# Designing a minibinder against an archaeal DUF1653 domain-containing protein

Target sequence: MKNFRYLKIKYEGLPKAGEIYRNFKGRKYVINGLTVDADDNQGRLRIEYTSLEDCEKYKSGTRFSSSLERFCGEKIIDEDNNIFKKGDIVKRFIKVYPITDGAKK

Starting binder sequence: GITISREGEEIEIKASPSDSLALLLLLRLRSKARKSKKISYKPELEGNSSTVTFEFDESSDDDDDVEADLKAFLKALQ

All structures and binding outcomes described here are computed predictions, not measurements.

## The binder's strands and first helix

The first mutant carries one swap, E55M, in strand 4 of the binder. The starting design has no reliable placement on the target, so E55 has no assignable contacts. This mutant is predicted to bind about as strongly as the start, which remains the incumbent, the best design so far. Its placement is equally uncertain.

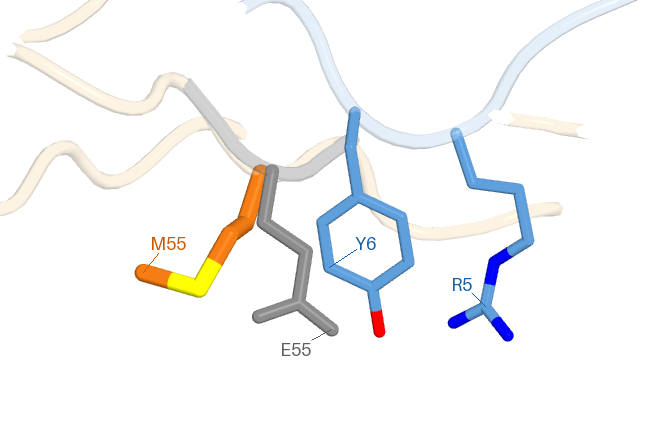
E55M near target R5 and Y6, with the old binder laid onto the new pose, the old side chain gray, the new one orange and target residues blue. Each close-up shows one of several predicted models, with close polar atoms joined by dashes; the description keeps to bonds found in a majority of the models.

I11F/A22M/S49D alters strand 2, helix 1 and strand 4, again at positions without known partners. The variant shows poorer predicted binding and is dropped. It also lacks a dependable pose, leaving no contacts to explain the decline.

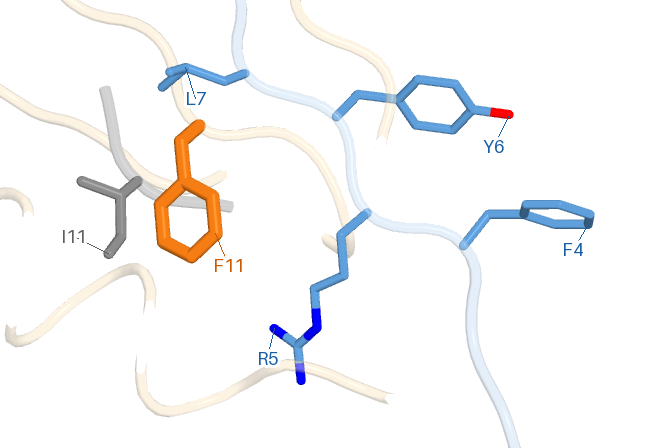
I11F with target F4, R5, Y6 and L7.

S50A removes a hydroxyl from strand 4 of the still unplaced binder. Predicted binding after this swap is far stronger, and the mutant becomes the incumbent. A defined complex emerges, with the backbone of binder A50 hydrogen-bonded to that of target Y11. Since serine could make the same bond, the benefit probably comes from fitting a small, nonpolar side chain beside target Y11, L14 and L45.

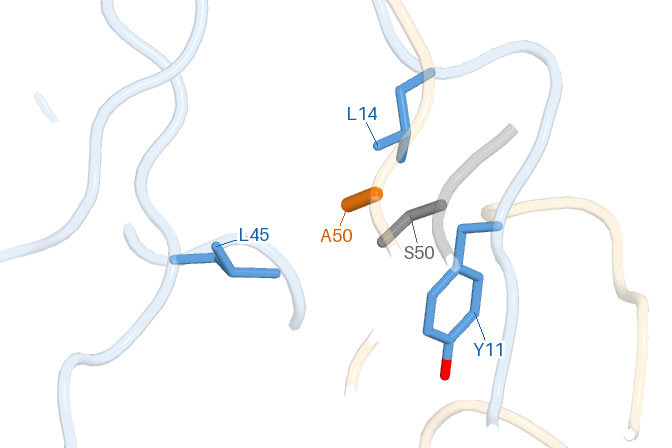
S50A with target Y11, L14 and L45.

E9D/L23A/S31T changes a loop and helix 1. Binder E9 lies against target R5 and shares backbone hydrogen bonds with R5 and Y6; L23 rests on target Y11, E69 and C72; S31 has no lasting partner. With these swaps, modelled association seems to improve, and all three are kept. D9 retains the bonds and adds packing on target Y6, A23 only grazes target E69, and T31 stays free. Binder P17 gains target Y11 and L68, and S18 gains C72. Trimming the leucine may let this loop settle, though no swap is tested alone.

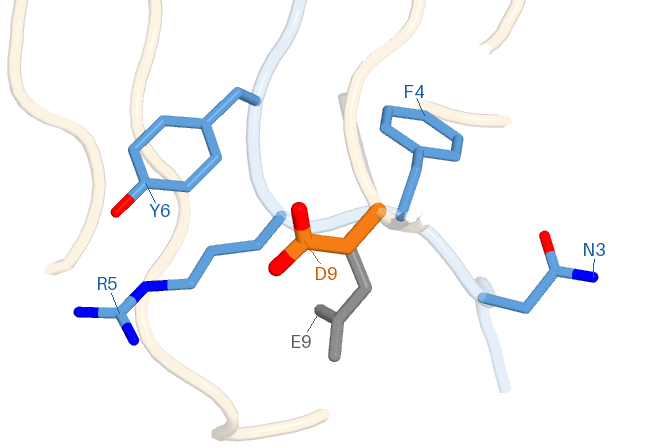
E9D with target N3, F4, R5 and Y6.

## Charged and nonpolar contacts around the strand pairing

In E12T/R30L/R34E, binder E12 starts out brushing target K8 and K10. On helix 1, R30 leans on target R44 despite their like charges, while R34 forms a salt bridge with target D40 and touches Q42. This mutant is predicted to bind more weakly than the incumbent. T12 packs on target K8, but L30 and E34 scarcely reach the target's 40–44 loop. Losing the salt bridge and the arginines' reach may outweigh any relief from repulsion.

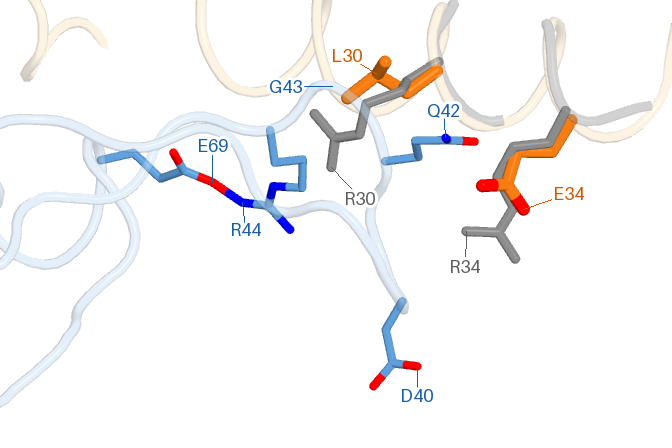
R30L and R34E with target D40, Q42, G43, R44 and E69.

I11A/E12D/A23D/S59T includes binder I11, which packs against target F4 and L7 and pairs its backbone with Y6 and K8. Binder E12 and A23 make only glancing contacts, and S59 none that persist. The variant shows far poorer predicted binding. A11 keeps the backbone bonds but loses target L7, while the other three positions remain marginal. Lost hydrophobic packing is a plausible cause, and D23 also brings a negative charge near target E69.

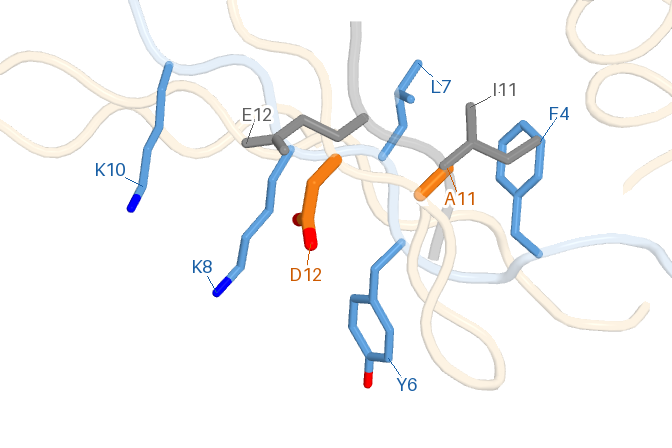
I11A and E12D with target F4, Y6, L7, K8 and K10.

E10Q/E12Y/V52Y/D63W replaces two salt-bridging residues: binder E10, paired with target K8, and D63 in helix 2, paired with target K2. Binder E12 is peripheral, and V52 bonds through its backbone to target I9. Predicted binding after these swaps is weaker. The aromatics all find partners in the target, Y12 on K8, Y52 on Y11 and L45, and W63 on K2 and F4, but both salt bridges disappear. Added bulk apparently does not compensate for lost charge pairing.

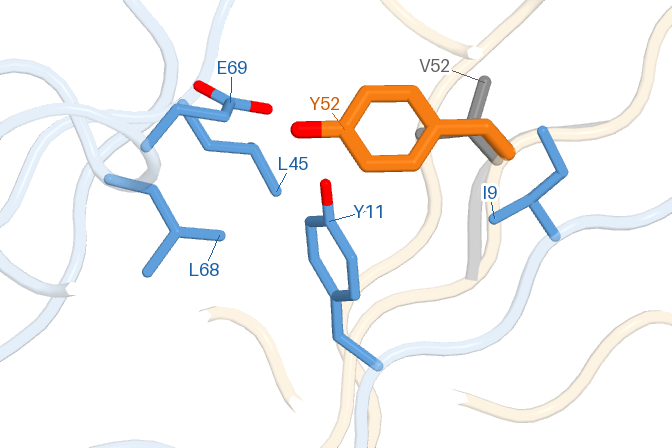
V52Y with target I9, Y11, L45, L68 and E69.

A33G/D57L/L70N alters residues in both binder helices and a loop. A33 and D57 lightly touch target Q42 and K2, respectively, and L70 rests on target F4. With these swaps, modelled association seems to deteriorate. G33 and L57 make no stable contact, and N70 sets a polar amide against the phenylalanine ring. That mismatch may contribute, as may glycine's tendency to loosen a helix.

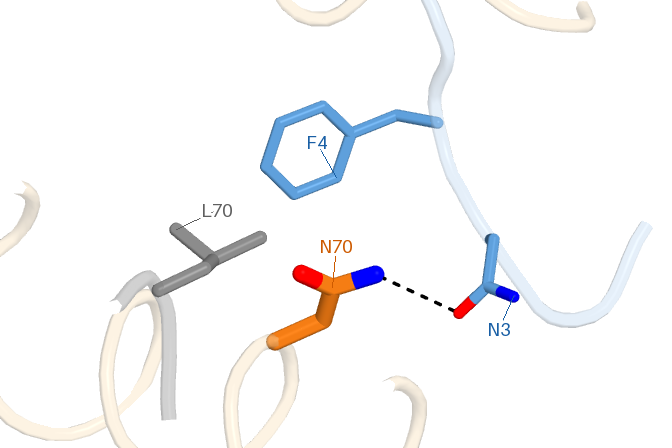
L70N with target N3 and F4.

## Strands 2 and 4 along the target's N-terminal segment

S49W/A50F/E55W/F56Q remodels strand 4. Binder S49 touches target E12, A50 pairs with target Y11, and E55 forms a salt bridge with target R5. Binder F56 packs on target K2, F4 and L7. This mutant is predicted to bind far more weakly than the incumbent and no longer docks reliably. Crowding at position 50, loss of the salt bridge and removal of the F56 ring could each be responsible.

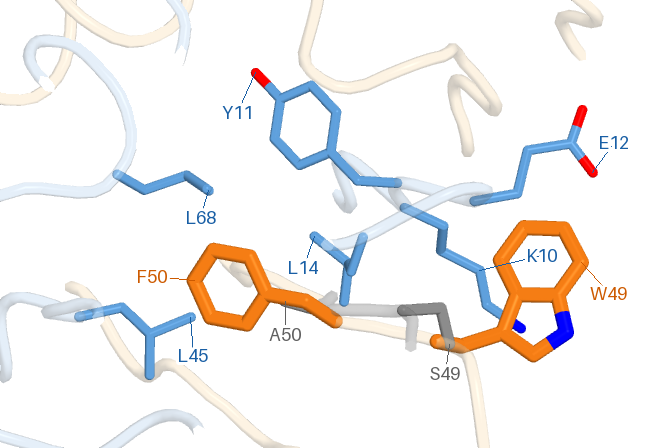
A50F and S49W with target K10, Y11, E12, L14, L45 and L68.

E10W singles out the strand 2 glutamate that lies across target Y6 and K8 and pairs with the lysine's charge. The variant shows poorer predicted binding. Tryptophan touches the same residues but cannot form the salt bridge, and binder I13 loses its packing on target L7. Together with the earlier mutant containing E10Q, this suggests that the negative charge matters here.

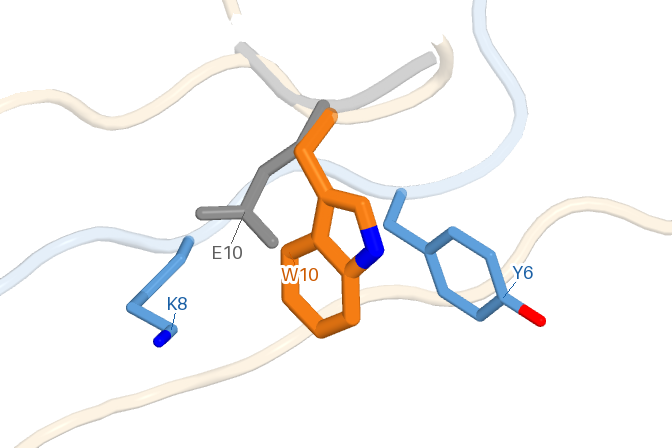
E10W with target Y6 and K8.

D9N/E12S/L27Q/A50S restores the original serine among other changes. Binder D9 packs on target R5 and Y6, E12 skims target K8 and K10, L27 is unengaged, and A50 pairs with target Y11. Predicted binding after these swaps is weaker. N9 keeps its backbone bonds but loses its packing, while S12 and Q27 offer little. S50 still bonds to target Y11, so serine is compatible with the pose in this background. Its polarity, or the charge lost near target R5, may account for the decline.

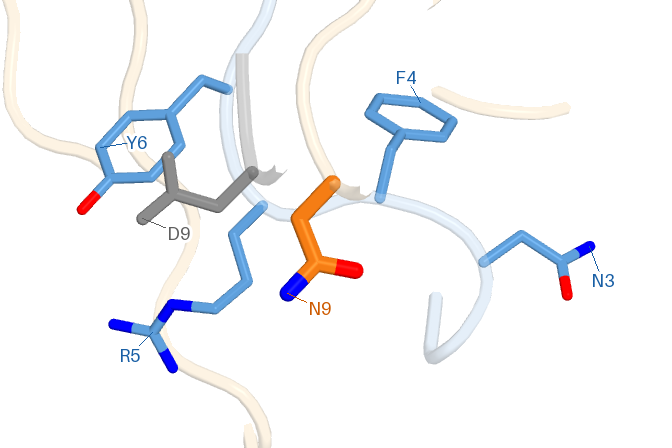
D9N with target N3, F4, R5 and Y6.

L24A shortens a helix 1 residue with no persistent target contact. With this swap, modelled association seems to hold, and the incumbent stays. Alanine is just as detached, consistent with a position outside the interface.

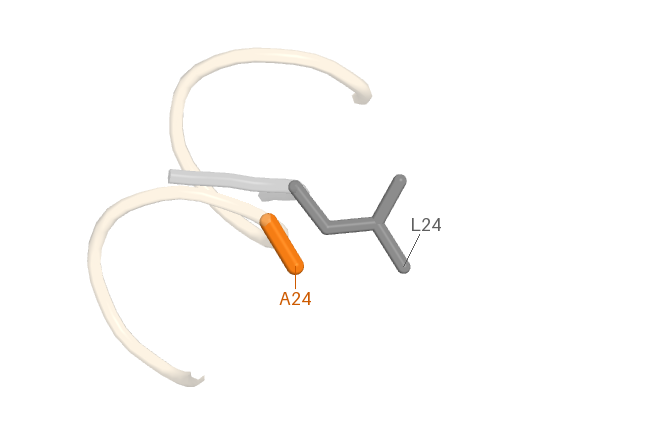
L24A, with no target residue close enough to be drawn.

E12M replaces the binder glutamate that only brushes target K8 and K10. This mutant is predicted to bind about as strongly as the incumbent and is not adopted. Methionine packs against target K8, perhaps along its aliphatic stem. Unlike its neighbor E10, binder E12 appears to have a dispensable charge.

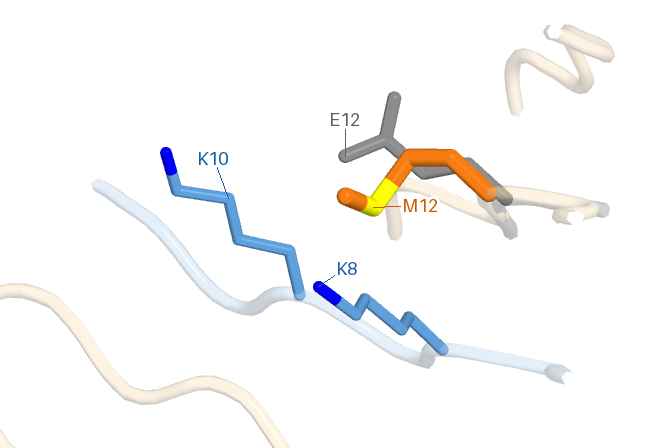
E12M with target K8 and K10.

I13V/K14T/A50I touches both pairing strands. Binder I13 packs on target L7 and shares backbone bonds with K8 and K10, K14 lies against target K10, and A50 pairs with target Y11. The variant shows far poorer predicted binding, and no trustworthy pose remains. Branched isoleucine may be too large for position 50, although the shortened side chains on strand 2 could share the blame.

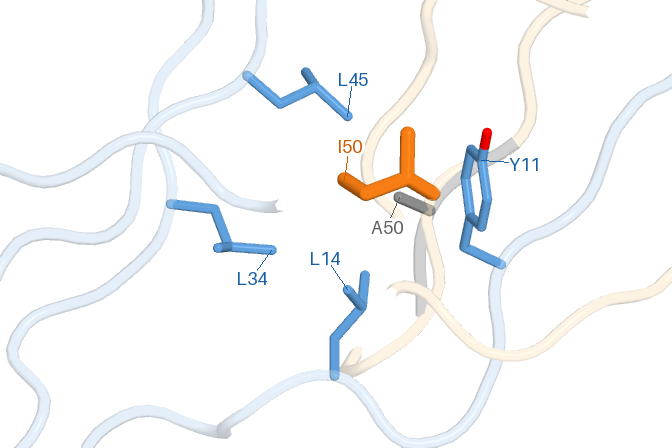
A50I with target Y11, L14, L34 and L45.

## The target's 41–45 segment and its surroundings

R6E/S20N/L27E/Y41H spans strand 1, helix 1 and strand 3. Binder R6 hydrogen-bonds to target N3, S20 and L27 have no regular partners, and Y41 packs on target Q42 and G43, bonding to the G43 backbone. Predicted binding after these swaps is stronger, making this the incumbent. E27 forms a salt bridge with target R44, H41 bonds to the backbone of target Q42, and E6 and N20 stay clear. Binder K14 also gains a salt bridge with target E12. The new charge pairs are a likely explanation, though their contributions are not isolated.

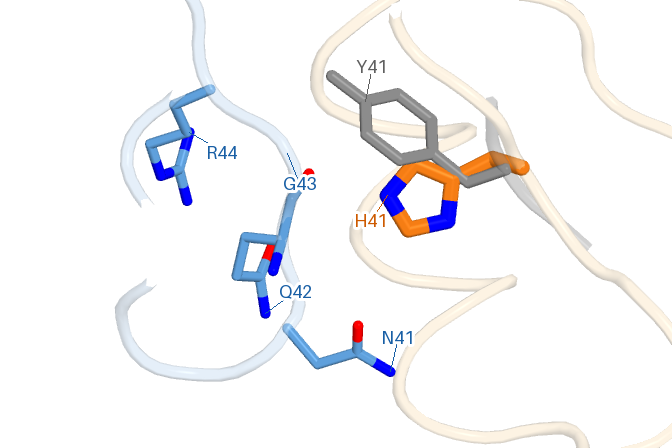
Y41H with target N41, Q42, G43 and R44.

E12V/H41V/P43T changes binder E12, now resting on target K8, along with H41, bonded to target Q42, and P43, packed on target V36 and G43. With these swaps, modelled association seems to improve, and all three carry forward. V12 stays on target K8, while V41 only skims target N41 and Q42. T43 keeps proline's partners, adds target L45 and hydrogen-bonds to the G43 backbone; binder A50 also reaches L45. Threonine can donate hydrogen bonds where proline cannot, and both new side-chain types favor strands, so either effect may help.

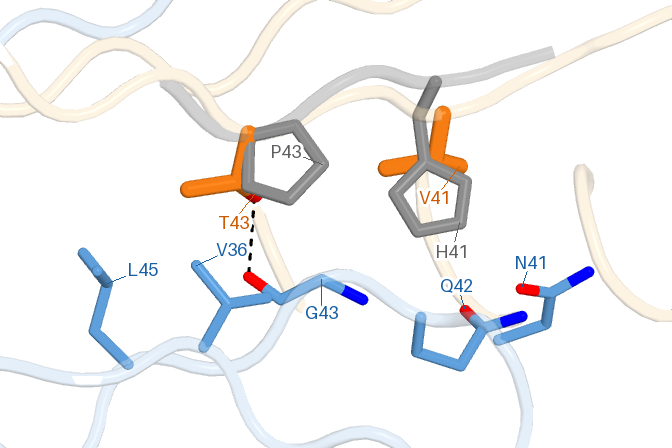
P43T and H41V with target V36, N41, Q42, G43 and L45.

V41K/A50K/F54W/F56M alters the loosely engaged binder V41 and three strand 4 residues that pair with the target backbone. Of these, A50 packs on target L45, F54 on I9, and F56 on F4 and L7. This mutant is predicted to bind far more weakly than the incumbent, and its placement becomes uncertain. A long, charged lysine probably fits poorly at position 50, but replacing the phenylalanines may be disruptive too.

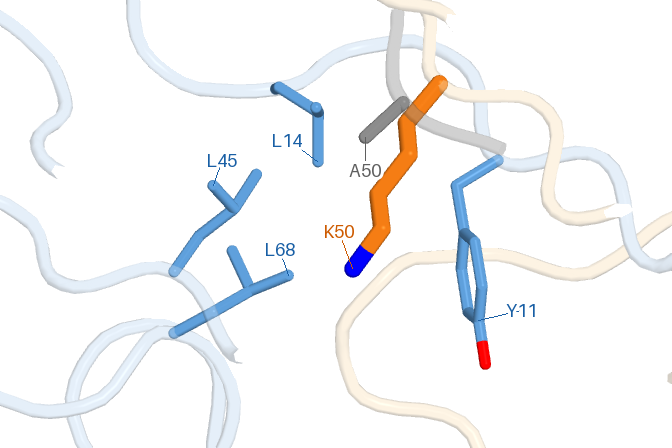
A50K with target Y11, L14, L45 and L68.

R30S truncates the helix 1 arginine that hydrogen-bonds to the backbone of target Q42 and packs on Q42 and the like-charged R44. The variant shows poorer predicted binding. Serine touches only target N41, and binder K14 loses its salt bridge with target E12. Arginine's reach and hydrogen bonding seem worth the repulsion, in keeping with the earlier mutant containing R30L.

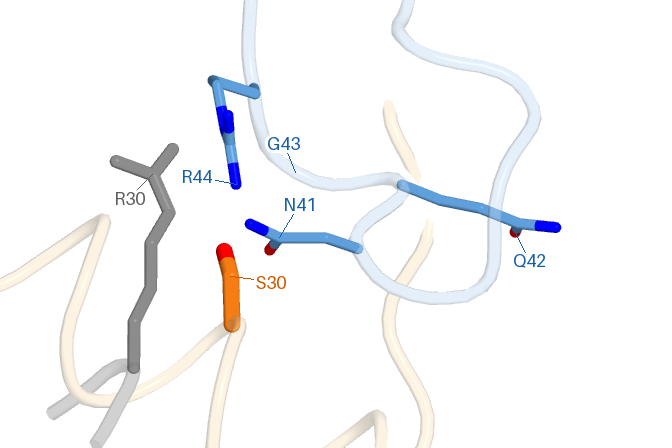
R30S with target N41, Q42, G43 and R44.

## What the target asks of a binder

The best design overall is the E12V/H41V/P43T mutant, which differs from the start by R6E/E9D/E12V/S20N/L23A/L27E/S31T/Y41V/P43T/S50A. It has a confidently modelled interface and far stronger predicted binding.

Final binder sequence: GITISEEGDEIVIKASPSDNLAALLLERLRTKARKSKKISVKTELEGNSATVTFEFDESSDDDDDVEADLKAFLKALQ

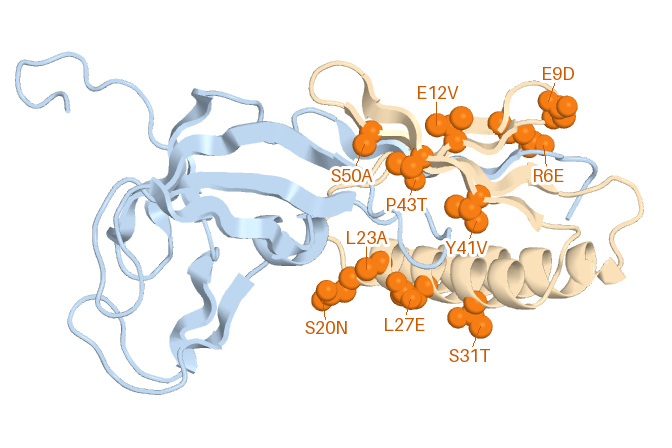
The final complex, with the target pale blue, the binder pale orange and side chains that differ from the start as orange spheres.

The predictions favor a binder that flanks the target's N-terminal segment with strands, pairing backbones through binder positions 9–15 on one side and 48–56 on the other. Hydrophobic binder residues I11, I13, L26, L29, F54 and F56 cover target F4, L7 and I9, while binder P17 sits against target Y11, L68 and C72. Position 50 appears to need a small, nonpolar side chain, with alanine the best tried.

Around this core, the models favor acidic binder residues facing the target's basic ones: E10 at K8, E55 at R5 and E27 at R44. Binder K14 complements target E12, and binder R30 and T43 hydrogen-bond to the backbone of target Q42 and G43. Binder positions 12 and 24 look more tolerant.

The predictions argue against removing the charge at position 10 or shortening R30. Less certainly, because these swaps come only in combinations, they also disfavor bulk or charge at position 50, trimming I11 and replacing the strand 4 phenylalanines.